Scientist: The target is a Rieske (2Fe-2S) protein from Bacteroidota: MDRKTFIRNCGKTCLGMITISTTLQGCSWSQQLTMPINGNNVMHVPVSAFLYLDDKKKEAYKRFIVVRNERLNYPIVIYRNSVGEFNALLLRCSHQYNELSVSGELLTCPAHGSEFNSSGEVVNGPAEDKLRTLLVTIESKHLLIHLS

The starting minibinder is: SPFDGMSREEIEDLIQDLEVIGYRVWFAMADLREAMKAAGENASEEMIRTLRELEARMARLKEILRELERLLQ

Computed backbone of the complex, before any changes:
Amino acid sequence: MDRKTFIRNCGKTCLGMITISTTLQGCSWSQQLTMPINGNNVMHVPVSAFLYLDDKKKEAYKRFIVVRNERLNYPIVIYRNSVGEFNALLLRCSHQYNELSVSGELLTCPAHGSEFNSSGEVVNGPAEDKLRTLLVTIESKHLLIHLS
Amino acid sequence: SPFDGMSREEIEDLIQDLEVIGYRVWFAMADLREAMKAAGENASEEMIRTLRELEARMARLKEILRELERLLQ
């Protein structure tokens, strides 16, 4: 066994620890994933939560996922920008704090039609302020979403 | 150009395949970094060399991905 095969196999073993809720994801925009929050107010999200099988049964990584926890009043969208690069946005409209809907690269408020891009910037009013961006750090194969 | 004659769909498929490889390399680097941290000063020269090889592969892969993404603009 060469070193690449050994290293690759170790990575696959860690992936097998993903919760059942993440393995049921068929289309991330239609389903929210429940993720744990630790005592330091940090949400833990495995990078494998983006992994799915496409229509040709090939592995692919989703552009985004929506995550939640019962302790939060709003869900969080996590966009995948490049290999190893992520940004997280609280799905709370900056106008009157309604929950936002995610449709690909566009975040929309159902109340008054405010629109935001995947960076959280306003692209259509009446909202005037960007969305709250949450700090994302990486620990091994997990995203750490800092809630405070 | 090494990508001459590729359709938009073919470029998108290649990006998808290369991204999967990129995450596999990233996860291998993560596992190796954890093993090296656990070994401390006892980390072998082979572990260090392997990590540098994976880092070089990741850098080359990201260059290819950037070029493919430019072709879709």
């Amino acid at each position: 066994m060469d070193r690449k095969t050994f290293i690759r196999n170790c990575g696959k073993t860690c992936l097998g620890m993903i919760t059942i809720s993440t393995t049921l994801q068929g289309c991330s925009w239609s389903q929210q994933l429940t993720m744990p929050i630790n005592g330091n107010n940090v949400m833990h999200v495995p990078v494998s939560a983006f992994l799915y099988l496409d229509d040709k049964k090939k592995e692919a990584y989703k552009r985004f996922i929506v995550v939640r926890n019962e302790r939060l009043n709003y869900p969080i969208v996590i966009y995948r920008n490049s290999v190893g690069e992520f940004n997280a946005l609280l799905l709370r409209c900056s106008h009157q704090y309604n929950e936002l809907s995610v449709s690909g690269e566009l975040l929309t408020c159902p109340a008054h039609g405010s629109e935001f891009n995947s960076s959280g910037e306003v692209v259509n009013g009446p909202a005037e302020d960007k969305l709250r961006t949450l700090l994302v750090t990486i620990e091994s194969k997990h995203l750490l979403i800092h809630l405070s | 150009s090494p990508f001459d004659g590729m359709s938009r769909e073919e470029i998108e498929d290649l990006i998808q395949d290369l991204e999967v490889i990129g995450y596999r390399v990233w996860f291998a680097m993560a596992d190796l970094r954890e093993a090296m941290k656990a070994a401390g000063e006892n980390a072998s020269e082979e572990m260090i060399r392997t990590l540098r090889e994976l880092e070089a592969r990741m850098a080359r892969l990201k260059e290819i991905l950037r070029e493919l993404e430019r072709l879709l603009q």

Where do they meet?

Colleague: The binder's first helix lies across target V47, Y61 and V83, with charged target residues such as K58, E59, R80 and K141 nearby. Its second helix also reaches target V83. All structures and binding changes here are predictions, not measurements.

Scientist: Can L to A at position 68 be regarded as beneficial?

Colleague: No, it is predicted to be inconsequential. Neither side chain at this second-helix position keeps a contact with the target, although the pose shifts. The starting design remains the incumbent, the best so far.

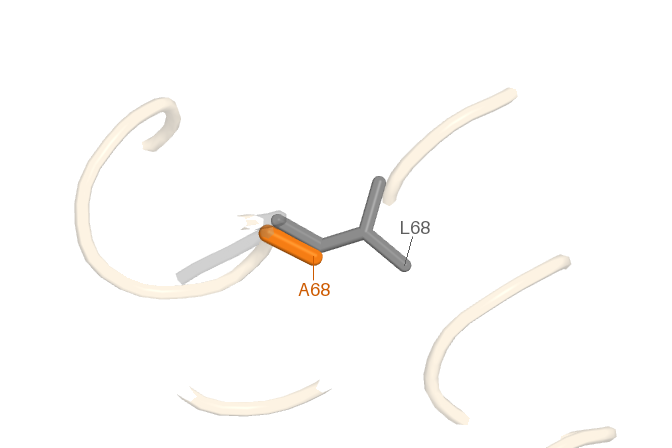
L to A at position 68, with no target residue near enough to draw; close-ups show old side chains in gray, new ones in orange and target residues in blue. Only one of the repeated predictions is pictured each time, with dashes for its possible hydrogen bonds; a bond that most other predictions lack is treated as absent in the text.

Scientist: Does the variant with E to D at position 34 outperform the incumbent?

Colleague: Yes, it is predicted to bind better, and becomes the incumbent. On the first helix, glutamate only grazes target S140, whereas aspartate hydrogen-bonds to it, perhaps because the shorter chain places its carboxylate better. Binder Y23 gains a hydrogen bond to the backbone of target G84, and binder K62 a salt bridge to target E85, while binder W26 leaves target F86.

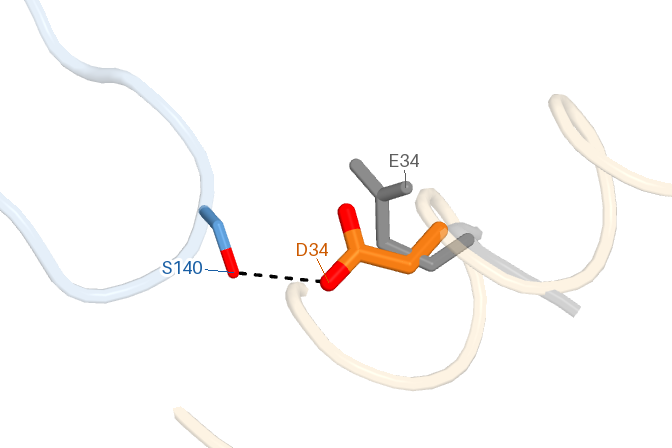
E to D at position 34, beside target S140.

Scientist: Would Q to E at position 16, Y to L at 23 and K to A at 62 together help or hurt the binder's grip?

Colleague: They are predicted to weaken it greatly. In the incumbent, binder Q16 hydrogen-bonds to target D54 and the E59 backbone, binder Y23 nestles against target V47, Y61, R80 and V83, and binder K62 holds target V83 and E85. The variant cannot be placed reliably, so its contacts are unknown, and no edit can be blamed individually.

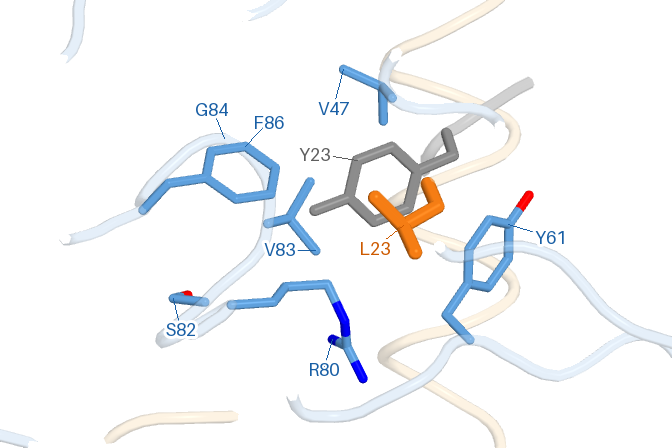
Y to L at position 23, with target V47, Y61, R80 and V83.

Scientist: Would you keep or drop F to Y at position 27, M to L at 58 and E to A at 63?

Colleague: Keep them; predicted binding improves. Tyrosine retains the ring's packing against target V47 and K141, and leucine, on the second helix, takes over methionine's contact with target V83. Position 63 has no lasting target contact either way. Binder W26 newly rests against target K141, but no edit can be singled out for credit. All three join D34 in the new incumbent.

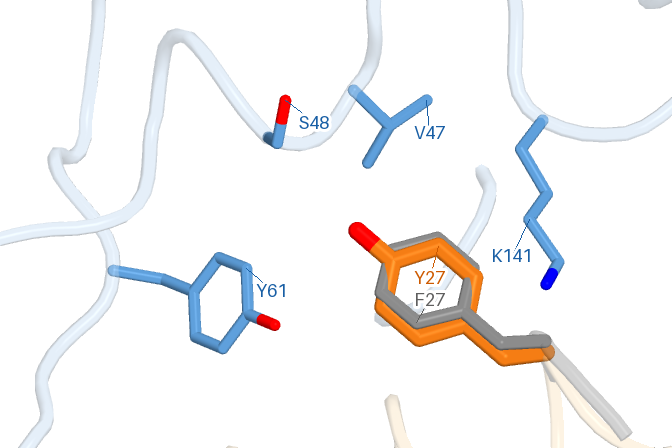
F to Y at position 27, with target V47, S48, Y61 and K141.

Scientist: Does the variant with G to I at position 22, D to Q at 31 and L to F at 58 gain or lose affinity?

Colleague: It loses a great deal of predicted affinity. Isoleucine presses on target V83, which glycine only brushed, and phenylalanine replaces leucine against that same valine. Glutamine still touches target K141 but lacks aspartate's salt bridge. Binder Q16 and Y23 lose their hydrogen bonds to the target backbone, so the added bulk may disturb how the helix sits.

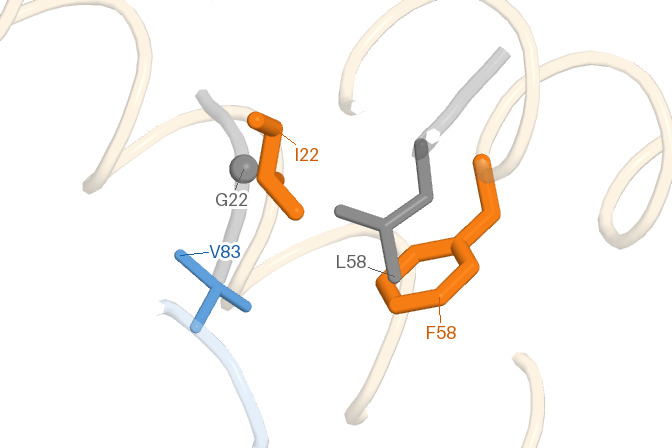
L to F at position 58 and G to I at position 22, around target V83.

Scientist: How does E to Q at position 19 alter the interaction?

Colleague: It leaves the computed interaction about the same, so the incumbent stays. This first-helix glutamate forms a salt bridge with target R80, and glutamine substitutes a hydrogen bond. A neutral polar partner apparently serves that arginine just as well.

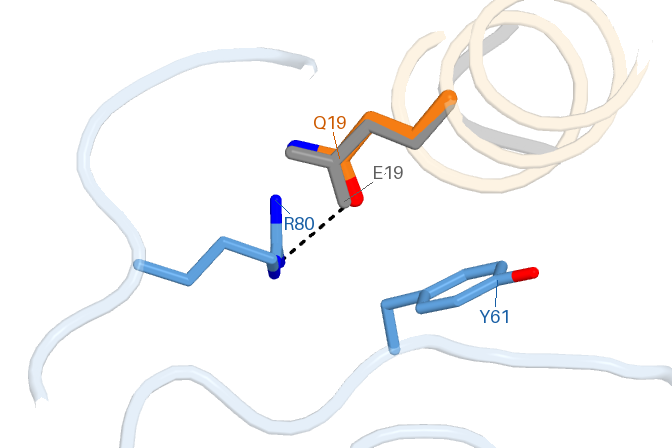
E to Q at position 19, with target Y61 and R80.

Scientist: Is Y to S at position 27 beneficial for engaging the target?

Colleague: No, it is predicted to be detrimental. Serine hydrogen-bonds to target K141 but gives up the ring's packing against target V47 and K141. Nearby contacts rearrange, with binder V20 leaving target Y61 and binder E19 reaching it. A small polar group probably cannot replace the lost nonpolar surface.

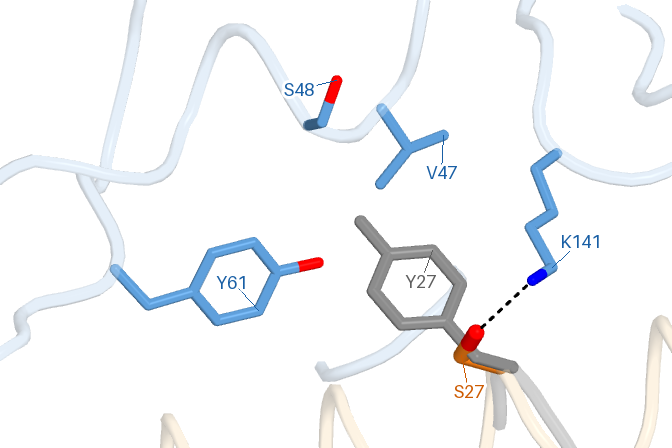
Y to S at position 27, with target V47, S48, Y61 and K141.

Scientist: Does the variant with E to Q at position 9, G to V at 22 and L to V at 65 outperform the incumbent?

Colleague: No, it is predicted to underperform by a wide margin. Positions 9 and 65 lose only glancing contacts, with target K56 and V83 respectively. Binder V22 now leans on target V83, while binder Y23 loses its bonds to the target backbone. That echoes isoleucine at 22 and suggests there is little room, though neither edit appears alone.

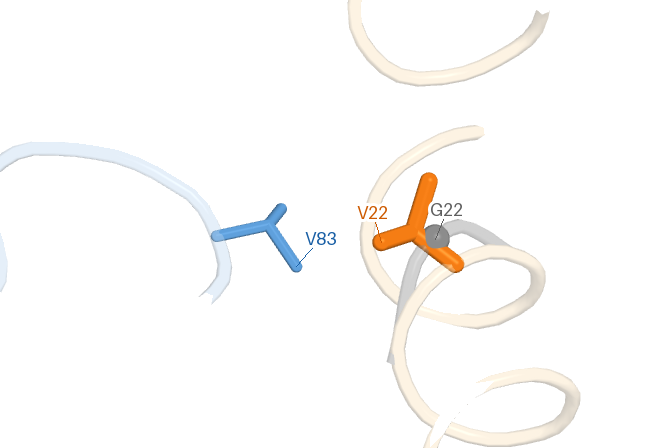
G to V at position 22, beside target V83.

Scientist: Would D to K at position 17, Y to I at 27 and D to H at 34 tighten or loosen the grip?

Colleague: They loosen the modelled grip sharply. Lysine forfeits aspartate's salt bridge with target K58, and the like charges may repel. Isoleucine keeps the ring's contact with target K141 but misses V47, and histidine loses the hydrogen bond to target S140. A new salt bridge from binder E9 to target K56 apparently fails to compensate.

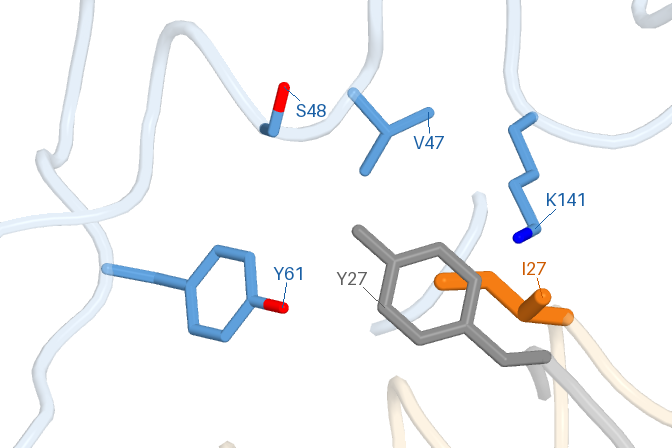
Y to I at position 27, with target V47, S48, Y61 and K141.

Scientist: Would you keep or drop K to F at position 62?

Colleague: Drop it; predicted binding suffers badly. From the second helix, lysine lies against target V83, hydrogen-bonds to its backbone and pairs with target E85. Phenylalanine keeps only the packing, and binder L58 loses its own contact with that valine. This suggests that the charged tip matters.

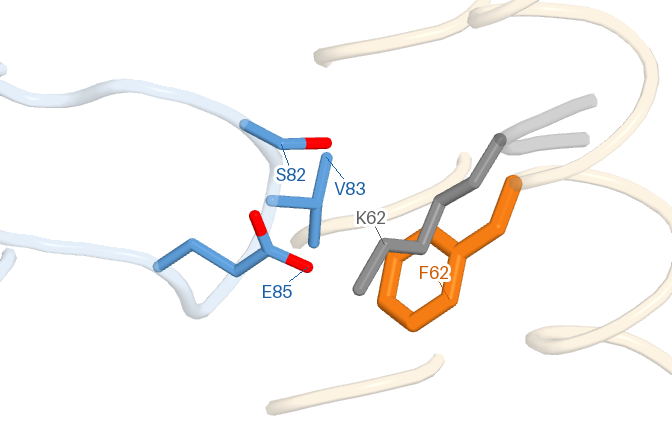
K to F at position 62, with target S82, V83 and E85.

Scientist: Is affinity gained or lost with A to G at position 30, D to E at 34 and L to F at 58?

Colleague: Predicted affinity is lost. Glycine removes the methyl group that sits against target S140 and K141, and glutamate only skims S140, where aspartate made a hydrogen bond. Phenylalanine still meets target V83, but binder W26 and K62 stop packing there. Any of these could contribute.

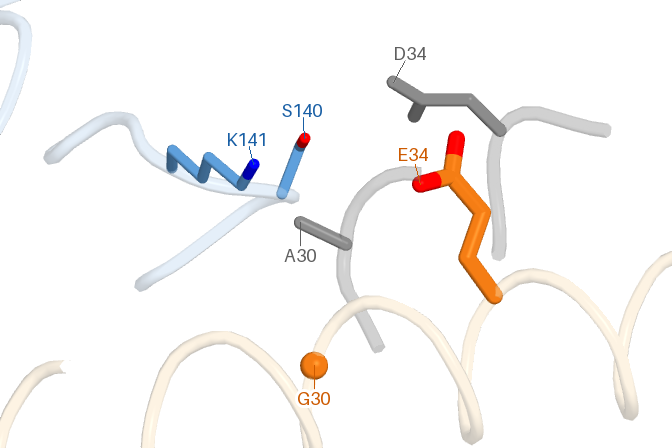
A to G at position 30 and D to E at position 34, with target S140 and K141.

Scientist: How does E to W at position 19 change the interaction?

Colleague: The computed interaction is greatly diminished. Tryptophan spreads over target R80, S82 and V83, but the salt bridge to R80 is gone. Since glutamine is tolerated, the likely trouble is excess bulk or a missing polar partner for the arginine, rather than lost charge alone.

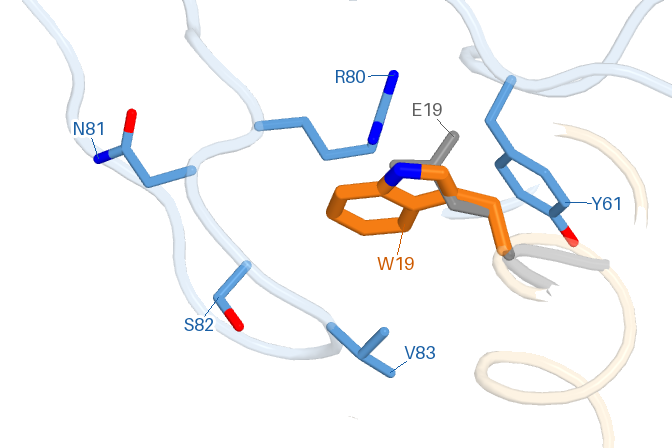
E to W at position 19, with target Y61, R80, S82 and V83.

Scientist: Can Y to S at position 23 be counted as beneficial?

Colleague: No, it is expected to be detrimental. Tyrosine spans target V47, Y61, R80 and V83 and hydrogen-bonds to the target backbone at S82 and G84. Serine reaches only target Y61, touching and hydrogen-bonding to it, and probably leaves much of that patch uncovered.

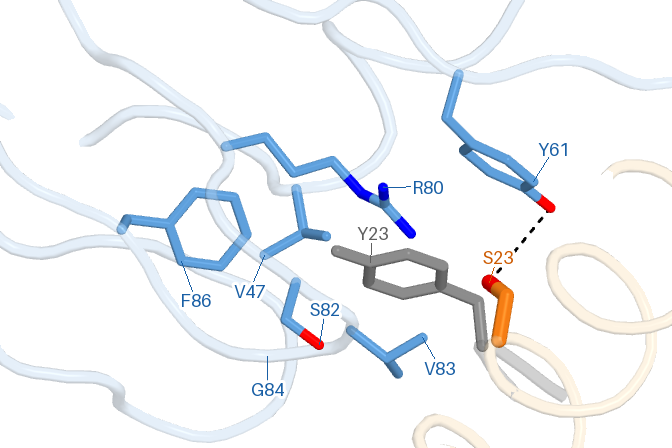
Y to S at position 23, with target V47, Y61, R80 and V83.

Scientist: Does the variant with Y to E at position 23, D to E at 31 and D to G at 34 beat the incumbent?

Colleague: No, its predicted binding falls far short, and the pose shifts. Binder E23 touches target Y61 and forms a salt bridge with R80, but loses the ring's contacts with target V47 and V83. Binder E31 preserves the salt bridge to target K141, while glycine gives up the bond to target S140. A charge may suit the ring's largely nonpolar site poorly, though the edits cannot be separated.

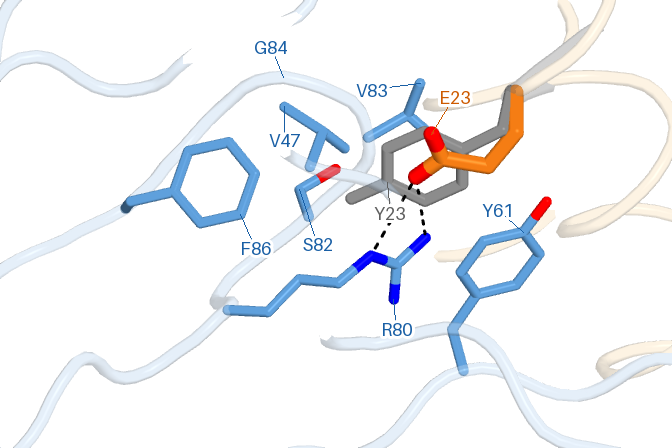
Y to E at position 23, with target V47, Y61, R80 and V83.

Scientist: Would Q to L at position 16, V to A at 20 and A to V at 30 help or hurt the grip?

Colleague: They are predicted to hurt it severely. Leucine touches target D54 but cannot make glutamine's hydrogen bonds. Alanine hardly reaches target E59, where valine rested against both E59 and Y61. Binder V30 keeps contact with target K141 but loses S140. The salt bridge from binder R24 to target E59 also disappears, so the losses run along the first helix.

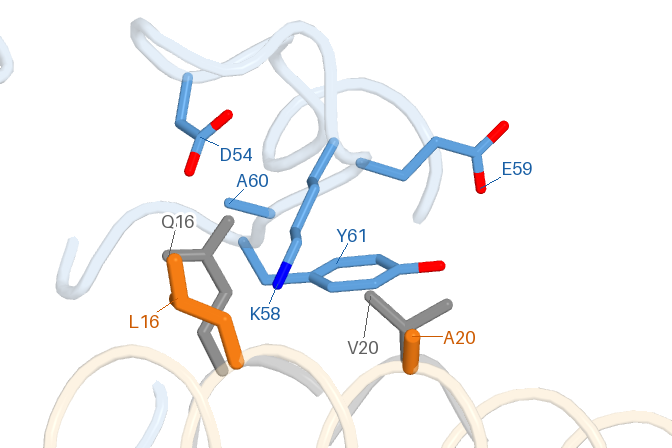
Q to L at position 16 and V to A at position 20, with target D54, E59, A60 and Y61.

Scientist: Would you keep or drop Y to F at position 23?

Colleague: Either way; predicted binding hardly shifts, so the incumbent keeps tyrosine. Phenylalanine loses the hydrogen bonds to the target backbone, but retains the packing against target V47, Y61, R80 and V83 and adds F86. Binder E69 also gains a salt bridge with target R63. The ring seems to matter more than the hydroxyl, though the new contacts may offset its loss.

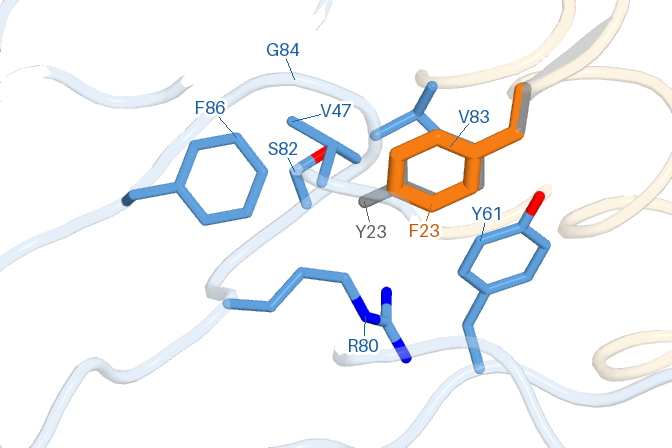
Y to F at position 23, with the old binder laid onto the new pose beside target V47, Y61, R80, V83 and F86.

Scientist: Does the variant with D to E at position 34, K to I at 62 and L to R at 65 gain or lose affinity?

Colleague: It loses predicted affinity. Here glutamate keeps the hydrogen bond to target S140. Isoleucine merely brushes target S82 and V83, without lysine's backbone bond or its salt bridge to target E85. Arginine swaps leucine's faint contact with target V83 for equally faint ones with N81 and S82. Losing lysine is a plausible cause, but is not isolated here.

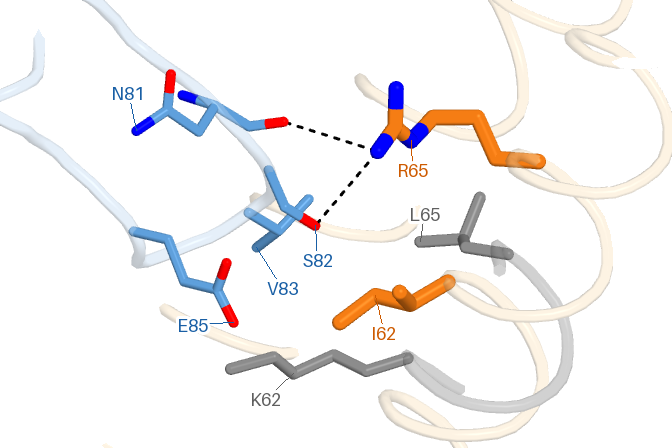
K to I at position 62 and L to R at position 65, with target N81, S82, V83 and E85.

Scientist: Which design is best overall?

Colleague: The one carrying F to Y at position 27, E to D at 34, M to L at 58 and E to A at 63. It is predicted to bind far better than the start, with a confidently modelled interface. Its sequence is: SPFDGMSREEIEDLIQDLEVIGYRVWYAMADLRDAMKAAGENASEEMIRTLRELEARLARLKAILRELERLLQ

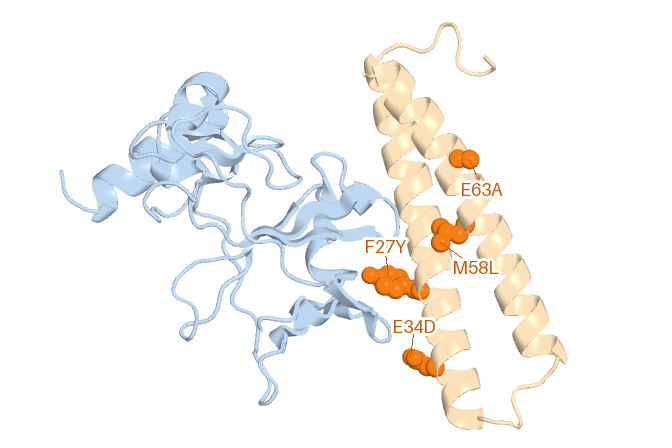
The final complex, with the target pale blue, the binder pale orange and side chains that differ from the start as orange spheres.

Scientist: What does this target want from a binder?

Colleague: The predictions favor an aromatic face on the first helix. Binder position 23 takes tyrosine or phenylalanine against target V47, Y61, R80 and V83, and position 27 suits a ring against target V47 and K141. Binder W26 packs broadly beside them, though no variant tests it.

Around that face, they favor matched polar partners: glutamate or glutamine at 19 for target R80, aspartate at 34 for target S140, and lysine at 62 for target E85 and the V83 backbone. Keeping binder Q16, D17, V20, G22, A30, D31 and L58 also looks prudent, although that evidence comes from combined edits.

They disfavor serine in place of the rings at 23 and 27, tryptophan at 19, a nonpolar residue at 62 and, less certainly, extra bulk at 22 or 58 beside target V83.